The target is a YdhG-like domain-containing protein from Micrococcales.

Target sequence: MASTPVTTYVAGLAPPLREVAERLVEILDAGLEGRDGVMWHGHPVWMDGKTPVAGFKAYSAYVTLMLWQGQRIDDATGRLAGSGSAQMASTKIATVDDIGEATISGWLQAVDDLPAA

Starting nanobody, numbered sequentially along its chain: EVQLLESGGGLVQAGDSLRLSCAASGRNFFLKYMGWFRQAPGKEREFVAAIRGYNGSTYYADSVKGRFTISRDNAKNTVYLQMNSLKPEDTAIYYCAAQRSRRGAPYSLSSDYSYWGQGTQVTVSS

Predicted complex (target, then binder):
Amino acid sequence: MASTPVTTYVAGLAPPLREVAERLVEILDAGLEGRDGVMWHGHPVWMDGKTPVAGFKAYSAYVTLMLWQGQRIDDATGRLAGSGSAQMASTKIATVDDIGEATISGWLQAVDDLPAA
Amino acid sequence: EVQLLESGGGLVQAGDSLRLSCAASGRNFFLKYMGWFRQAPGKEREFVAAIRGYNGSTYYADSVKGRFTISRDNAKNTVYLQMNSLKPEDTAIYYCAAQRSRRGAPYSLSSDYSYWGQGTQVTVSS
């Protein structure tokens, strides 16, 4: 679940990005039960032990949601784009209305179903 | 808070069919499994069927496999249990239940389900 440093990071954001980040914390806490949300490399990341699972980083115009295994799942919406490492995918979210709670929850569940790499 | 409401129970004869419904309300985006358990008088609550929300995978207890079908209408946030070829031993209170998104939690253990309906009675006479 999200740690105090994560909630402090989120509280420091300007609208509309603060509201986006607040909603993402809710979604990630619910979808990654048993995984802790911590500050990692300057932004929130939900960790399974030492392994990052999902996280987000606020930029000036959007929040980027990141899935470390995001290229390994089927994304029917097409919203996930490859980024960073060979298995990572991300999507940019500018407003709360751009958030698909069911879609993101489905991605997290698909990641949890992946076999160990 | 998630609320679950069952419907469709009743009294039927052996060999008949019934369709149970379970409507979910409230914020439910985080649910991993939705499913059905049943409890006959004097017995432990037992697993009947479950569906995995994000991909539609279905799971059944051996005692109902081939006779019962679980399905989901995502637009209505409703799960159905089609019960065919009913037998007197299917008589029980049927409970709708939902499991939070928790890694490693199995679909068949009632202790892993956080949300429960009030139950609907199914009675199958000879």
């Amino acid at each position: 679940m999200a740690s105090t440093p994560v909630t402090t990071y989120v509280a420091g954001l300007a609208p509309p990005l603060r509201e986006v980040a607040e909603r993402l914390v809710e979604i990630l806490d619910a979808g990654l039960e048993g995984r802790d949300g911590v500050m990692w490399h300057g932004h929130p990341v939900w960790m399974d032990g030492k392994t990052p699972v999902a996280g987000f980083k606020a930029y000036s115009a959007y929040v980027t949601l990141m899935l470390w295994q995001g290229q390994r799942i089927d994304d029917a919406t097409g919203r996930l784009a490859g980024s960073g490492s060979a298995q990572m995918a991300s999507t940019k979210i500018a407003t709360v209305d751009d958030i698909g709670e069911a879609t993101i929850s489905g991605w997290l569940q698909a990641v949890d179903d992946l076999p160990a790499a | 808070e998630v609320q679950l409401l069952e419907s469709g129970g009743g009294l039927v004869q052996a060999g008949d069919s019934l369709r149970l419904s379970c409507a979910a309300s409230g914020r439910n985006f985080f649910l991993k499994y939705m499913g059905w358990f049943r409890q006959a008088p004097g017995k432990e609550r037992e697993f009947v069927a479950a569906i995995r929300g994000y991909n539609g995978s279905t799971y059944y207890a051996d005692s109902v496999k081939g006779r019962f079908t679980i399905s989901r209408d995502n637009a209505k946030n409703t799960v159905y249990l089609q019960m065919n070829s009913l037998k007197p031993e299917d008589t029980a209170i049927y409970y709708c239940a939902a499991q939070r998104s928790r890694r490693g939690a199995p679909y068949s253990l009632s202790s892993d389900y956080s949300y429960w309906g009030q139950g609907t009675q199914v009675t199958v006479s000879s």

Every structure and every verdict on binding here comes from computation, and none from experiment.

## Step 1: R103->P

In the binder's CDR3, R103 forms a salt bridge with target D48 and rests against target D112, while lying near the like charge of target R35. With proline there, the design ranks lower than the starting nanobody, which remains the incumbent, or best design so far. P103 touches only R35, and binder S101 loses its hydrogen bond to target Q109. Removing the repulsion apparently does not repay the lost bonds.

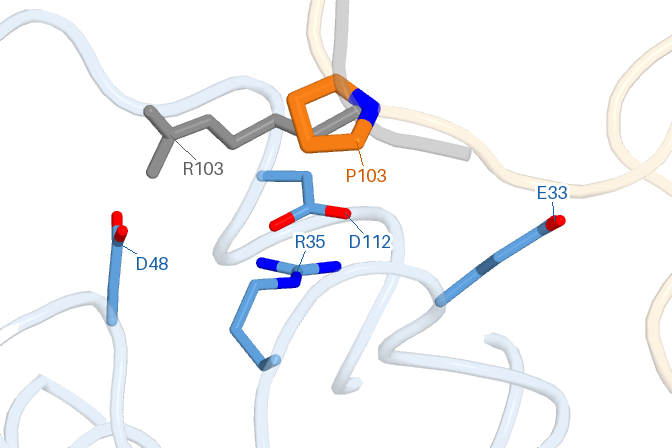
R103->P beside target E33, R35, D48 and D112, with the old side chain gray, the new one orange and target residues blue. Only one of the repeated predictions is pictured each time, with dashes for its possible hydrogen bonds; the discussion ignores those that don't recur across predictions.

## Step 2: F30->E

Binder F30, in CDR1, lies against target A30. The calculation strongly disfavors glutamate here and finds no reliable pose. A likely cause is that a carboxylate is costly to strip of water, and an alanine methyl group offers nothing in return.

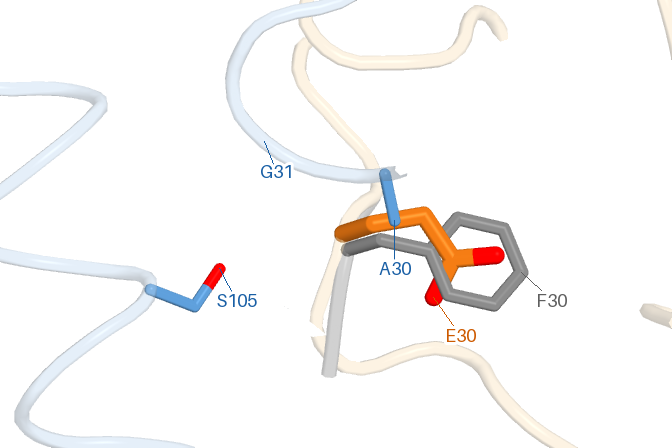
F30->E with target A30, G31 and S105.

## Step 3: Y54->R

Y54 of CDR2 covers G106, Q109, A110 and D113 on a target helix and hydrogen-bonds to D113. The arginine variant ranks far lower and cannot be placed with confidence. Arginine could in principle pair with D113, but it probably cannot replace a flat ring lying over small helix residues.

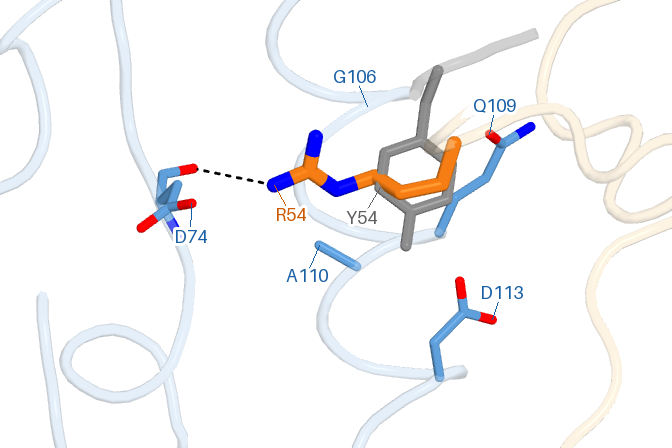
Y54->R with target D74, G106, Q109, A110 and D113.

## Step 4: N55->R

Binder N55, also in CDR2, has no lasting contact with the target. Its mutation to arginine is heavily disfavored, leaving no dependable pose. The contacts do not explain this result.

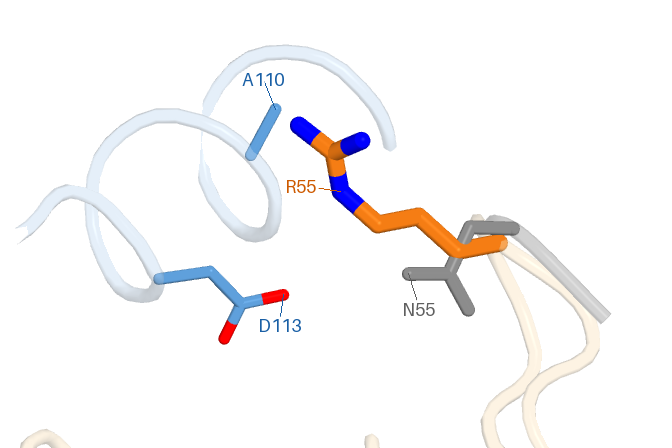
N55->R with target A110 and D113.

## Step 5: R52->Y/R100->N/R103->L

Three binder arginines become neutral. R52 pairs with target D113 and hydrogen-bonds to Q109, while R100 and R103 pair with target E33 and D48, respectively. The variant ranks far below the incumbent, and its placement is uncertain. Lost charge complementarity is a plausible cause, though the share of each mutation is unknown.

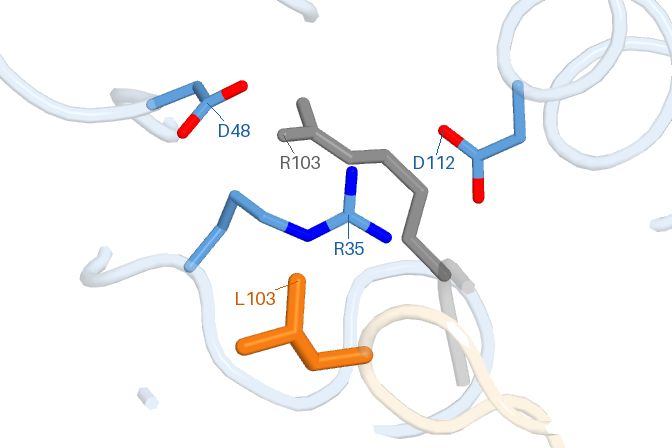
R103->L with target R35, D48 and D112, the variant overlaid on the earlier design's pose.

## Step 6: R27->K/F30->H/R103->Y

In CDR1, R27 forms salt bridges with target E26 and E101, close to target R23. Binder F30 touches target A30, and binder R103 pairs with target D48. Mutating all three is strongly disfavored, and no convincing complex emerges. Lysine preserves a positive charge, but histidine is more polar than phenylalanine and tyrosine cannot form a salt bridge, so several losses may add up.

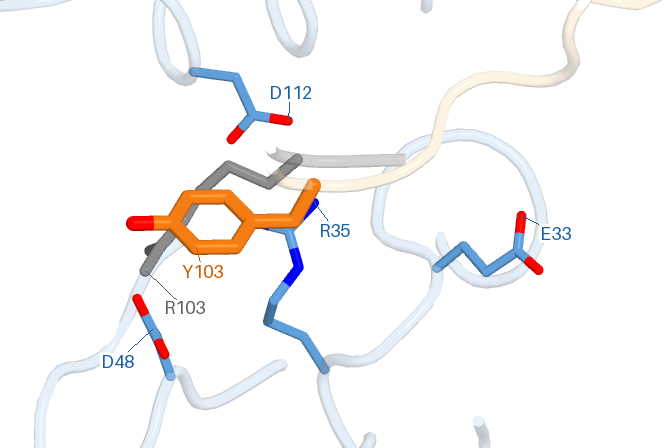
R103->Y with target E33, R35, D48 and D112, the variant overlaid on the earlier design's pose.

## Step 7: F30->V/R52->Q/Y54->T

This step shortens binder F30, which meets target A30, along with binder R52 and Y54, which both engage target Q109 and D113. The design ranks much lower, with no trustworthy pose. Giving up two rings and a charge probably leaves too little to hold the target's helices.

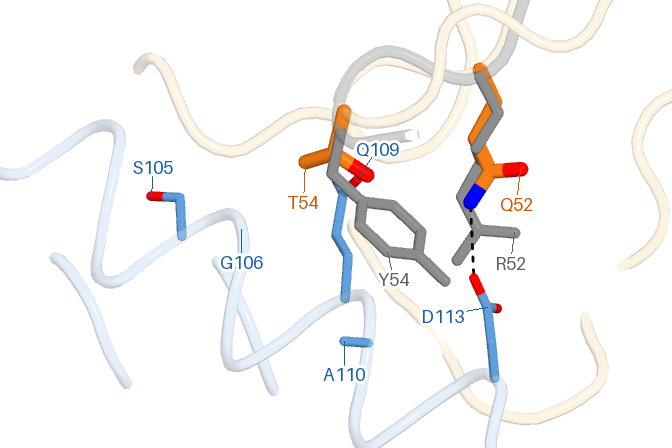
Y54->T and R52->Q with target S105, G106, Q109, A110 and D113.

## Step 8: R27->Y/R52->K/R100->T

Each of these binder arginines has acidic partners on the target: E26 and E101 for R27, D113 for R52, and E33 for R100. The calculation disfavors the combination by a wide margin, so the starting design is still the incumbent. No pose is well defined. As in step 5, lost salt bridges may be responsible.

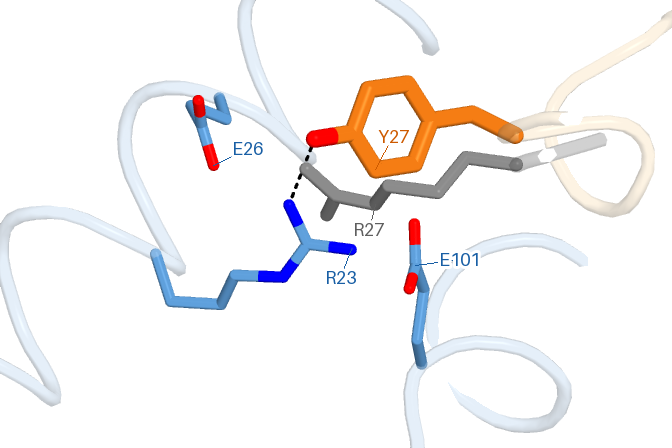
R27->Y with target R23, E26 and E101.

## Step 9: F29->A

F29 of CDR1 sits against target I27, A30 and E101, and its backbone hydrogen-bonds to target S105. Trimmed to alanine, it gives a design that ranks higher and becomes the incumbent.

A29 touches target E101 and A102. Binder R27 trades its salt bridge with target E26 for a hydrogen bond to that residue's backbone, and now lies against both E26 and E101. The bulky ring may have kept the loop from settling, which suggests that a residue with many contacts is not always the best fit.

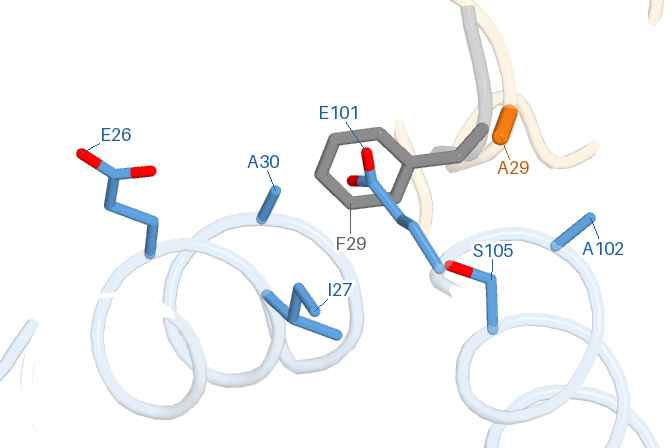
F29->A with target E26, I27, A30, E101, A102 and S105.

## Step 10: L31->V/Q99->I/S101->N

The backbone of binder L31 hydrogen-bonds to target Q109, while Q99 in CDR3 has no stable partner. In the incumbent, binder S101 touches target G31 and bonds through its backbone to target E33 and R35. The triple mutation is favored by the calculation and carried forward.

V31 keeps the backbone bond, and I99 still makes no steady contact. N101 rests on target Q109 and hydrogen-bonds to target D112 and the backbone of G31. In CDR1, R27 returns to its salt bridge with target E26, and N28 gains a hydrogen bond to target R23 and contact with A30. Both loops seem better seated, but no single mutation can be credited.

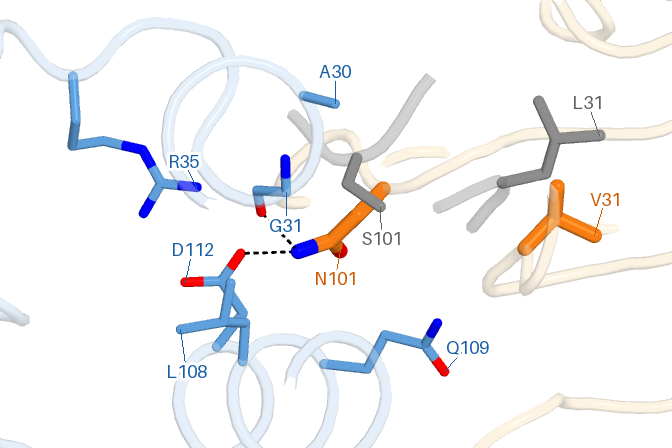
S101->N and L31->V with target A30, G31, R35, L108, Q109 and D112.

## Step 11: V31->P/K32->R/R52->N

Binder V31 bonds through its backbone to target Q109. Binder K32 also touches Q109, and both K32 and R52 form salt bridges with target D113. This variant ranks far lower and yields no credible pose. Proline lacks a backbone NH and restricts loop shape, while asparagine lacks arginine's reach and charge, so either could disturb the fit to this helix.

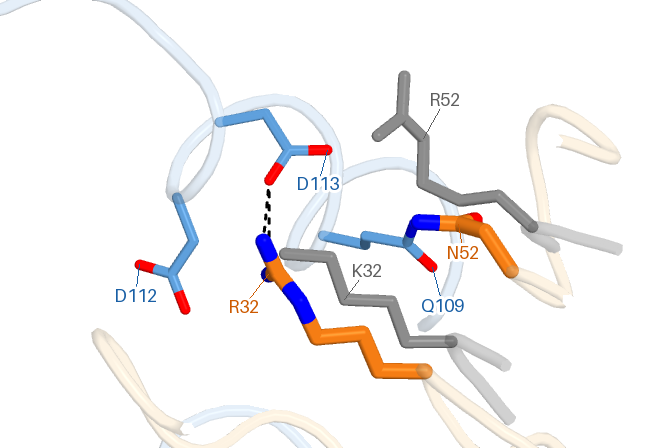
K32->R and R52->N with target Q109, D112 and D113.

## Step 12: N28->L

Binder N28 hydrogen-bonds to target R23 and touches target A30. Leucine, similar in size but nonpolar, is strongly disfavored. It finds no lasting contact, and the binder shifts. Binder R27 and A29 pick up contacts with target E101, and A29 with S105, but binder F30 loses its hold on target A102 and Q109. The asparagine amide probably helps keep CDR1 in register.

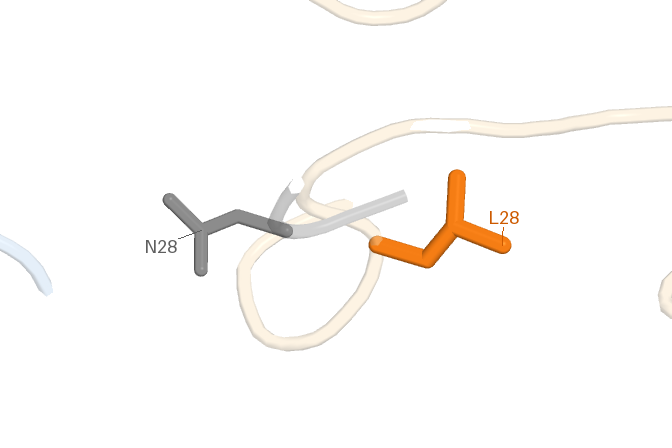
N28->L, with the old binder overlaid on the new pose and no target residue near enough to draw.

## Step 13: F30->I/R52->W/N101->Y

In the incumbent, binder F30 spreads over target A102, S105, G106 and Q109, with a backbone bond to Q109. Binder R52 pairs with target D113, and binder N101 bonds to target G31 and D112. The mutated design ranks much lower, and the calculation settles on no pose. Large rings at two polar sites may crowd the interface, while isoleucine may cover the helix less well than phenylalanine.

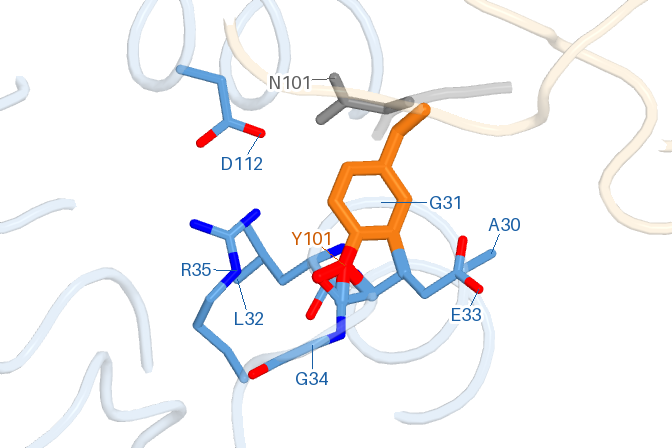
N101->Y with target A30, G31, L32, E33, G34, R35 and D112.

## Step 14: N101->A/R103->K/D112->E

All three mutations fall in CDR3. N101 contacts target G31, Q109 and D112, and R103 pairs with target D48 near R35. The binder's own D112 has no steady partner. The calculation favors this set, making it the new incumbent.

A101 fits against target G31 and E33. K103 keeps the D48 salt bridge and lies along target R35 and D112, while binder E112 remains unengaged. Binder R100 gains a salt bridge with target E33, as binder K32 loses its own with target D113. A smaller residue at 101 may let CDR3 approach the target's E33 loop, although the mutations are not tested separately.

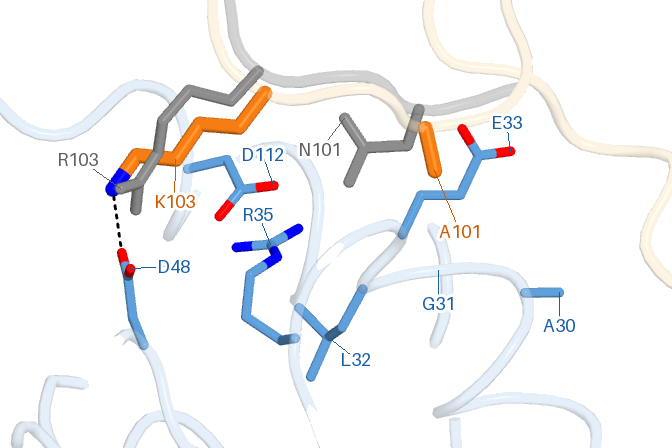
N101->A and R103->K with target A30, G31, L32, E33, R35, D48 and D112.

## Step 15: A101->N/G104->K/S114->D

Binder A101 touches target G31 and E33, whereas G104 and S114, also in CDR3, make no sustained contact. The variant ranks lower than the incumbent. N101 meets target G31 and hydrogen-bonds to Q109, and neither new charge finds a partner. Binder R102 gains contact with target E33, but binder K32 and R100 lose touch with target Q109 and A30, respectively. Asparagine was part of the favored set in step 10, so the cost may equally come from the added charges or the loss of a flexible glycine.

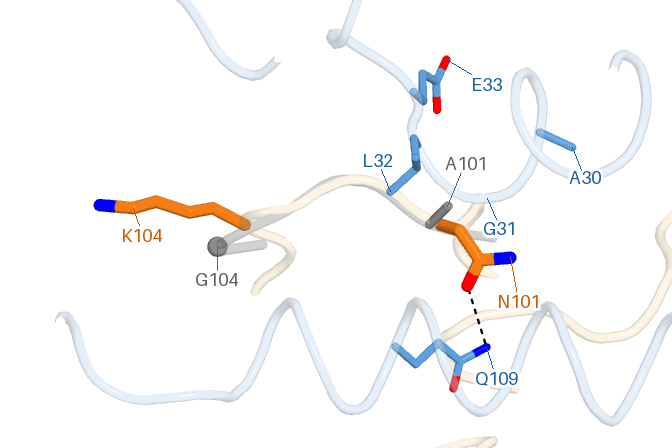
A101->N and G104->K with target A30, G31, L32, E33 and Q109.

## Step 16: N28->T

Binder N28 still bonds to target R23 and rests on target A30. With threonine in its place, the design ranks far lower. T28 holds no steady contact and the pose moves much as in step 12: binder R27 and A29 engage target E101, while binder F30 loses target A102, G106 and its backbone bond to Q109. Polarity alone seems insufficient, and the reach and geometry of the amide probably matter.

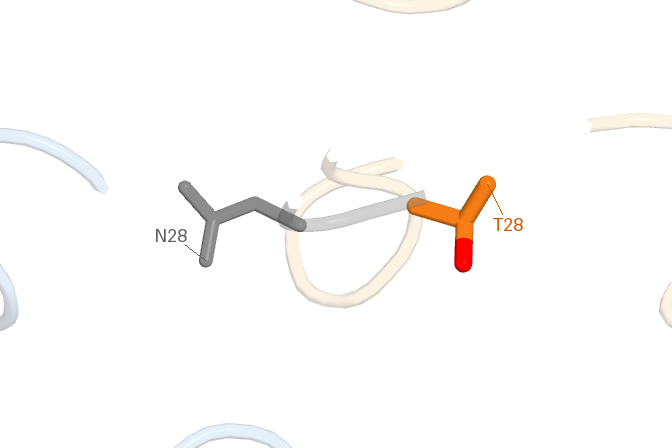
N28->T, with the old binder overlaid on the new pose and no target residue within drawing range.

## Step 17: N28->T/K32->R/S110->A

Binder N28 contacts target R23 and A30, binder K32 leans on target Q109, and S110 in CDR3 has no regular partner. The combination is strongly disfavored by the calculation. R32 forms a salt bridge with target D113, but binder T28 and A110 make no stable contact, and binder F30 suffers the same losses as in step 16. That resemblance points to N28->T, whose cost the new salt bridge apparently cannot offset.

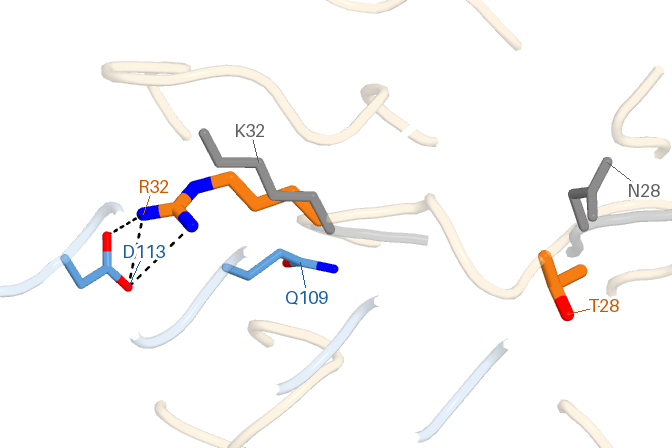
N28->T and K32->R with target Q109 and D113, the old binder overlaid on the new pose.

## The resulting design

The overall best is the incumbent from step 14. It carries F29->A/L31->V/Q99->I/S101->A/R103->K/D112->E, ranks far higher than the start and has a confidently predicted interface.

Final sequence: EVQLLESGGGLVQAGDSLRLSCAASGRNAFVKYMGWFRQAPGKEREFVAAIRGYNGSTYYADSVKGRFTISRDNAKNTVYLQMNSLKPEDTAIYYCAAIRARKGAPYSLSSEYSYWGQGTQVTVSS

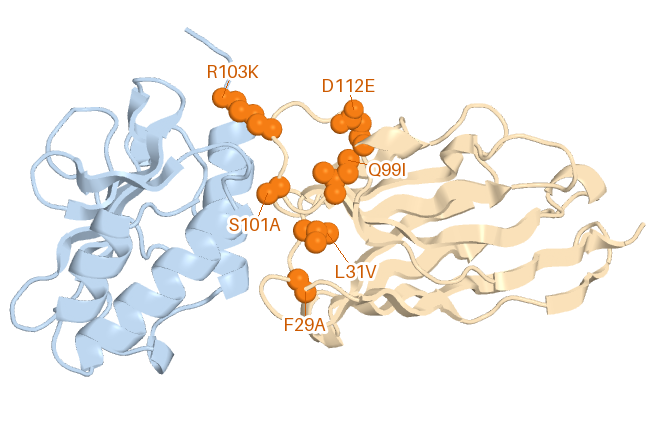
The whole final complex, with the target pale blue, the binder pale orange and side chains that differ from the start as orange spheres.

## What the target wants

The predictions favor aromatic rings at binder positions 30 and 54, lying along the target helix from A102 to D113. Target Q109 is the hub, hydrogen-bonding to the backbones of binder F30, V31 and Y54. Asparagine is preferred at binder position 28, where it reaches target R23 and appears to align CDR1.

Around this core, the favored designs set positive side chains against the target's acids: binder R27 with E26, R52 with D113, R100 with E33, and lysine or arginine at 103 with D48. Alanine is favored over phenylalanine at binder position 29. Alanine also appears to suit position 101, though that evidence comes from combined mutations.

The calculations argue against replacing binder N28 with leucine or threonine, putting charges in place of F30 or Y54, and placing arginine at 55 or proline at 103. Every variant that neutralizes one of the salt-bridging arginines ranks lower, so a design is expected to bind best when it keeps those charges together with both rings.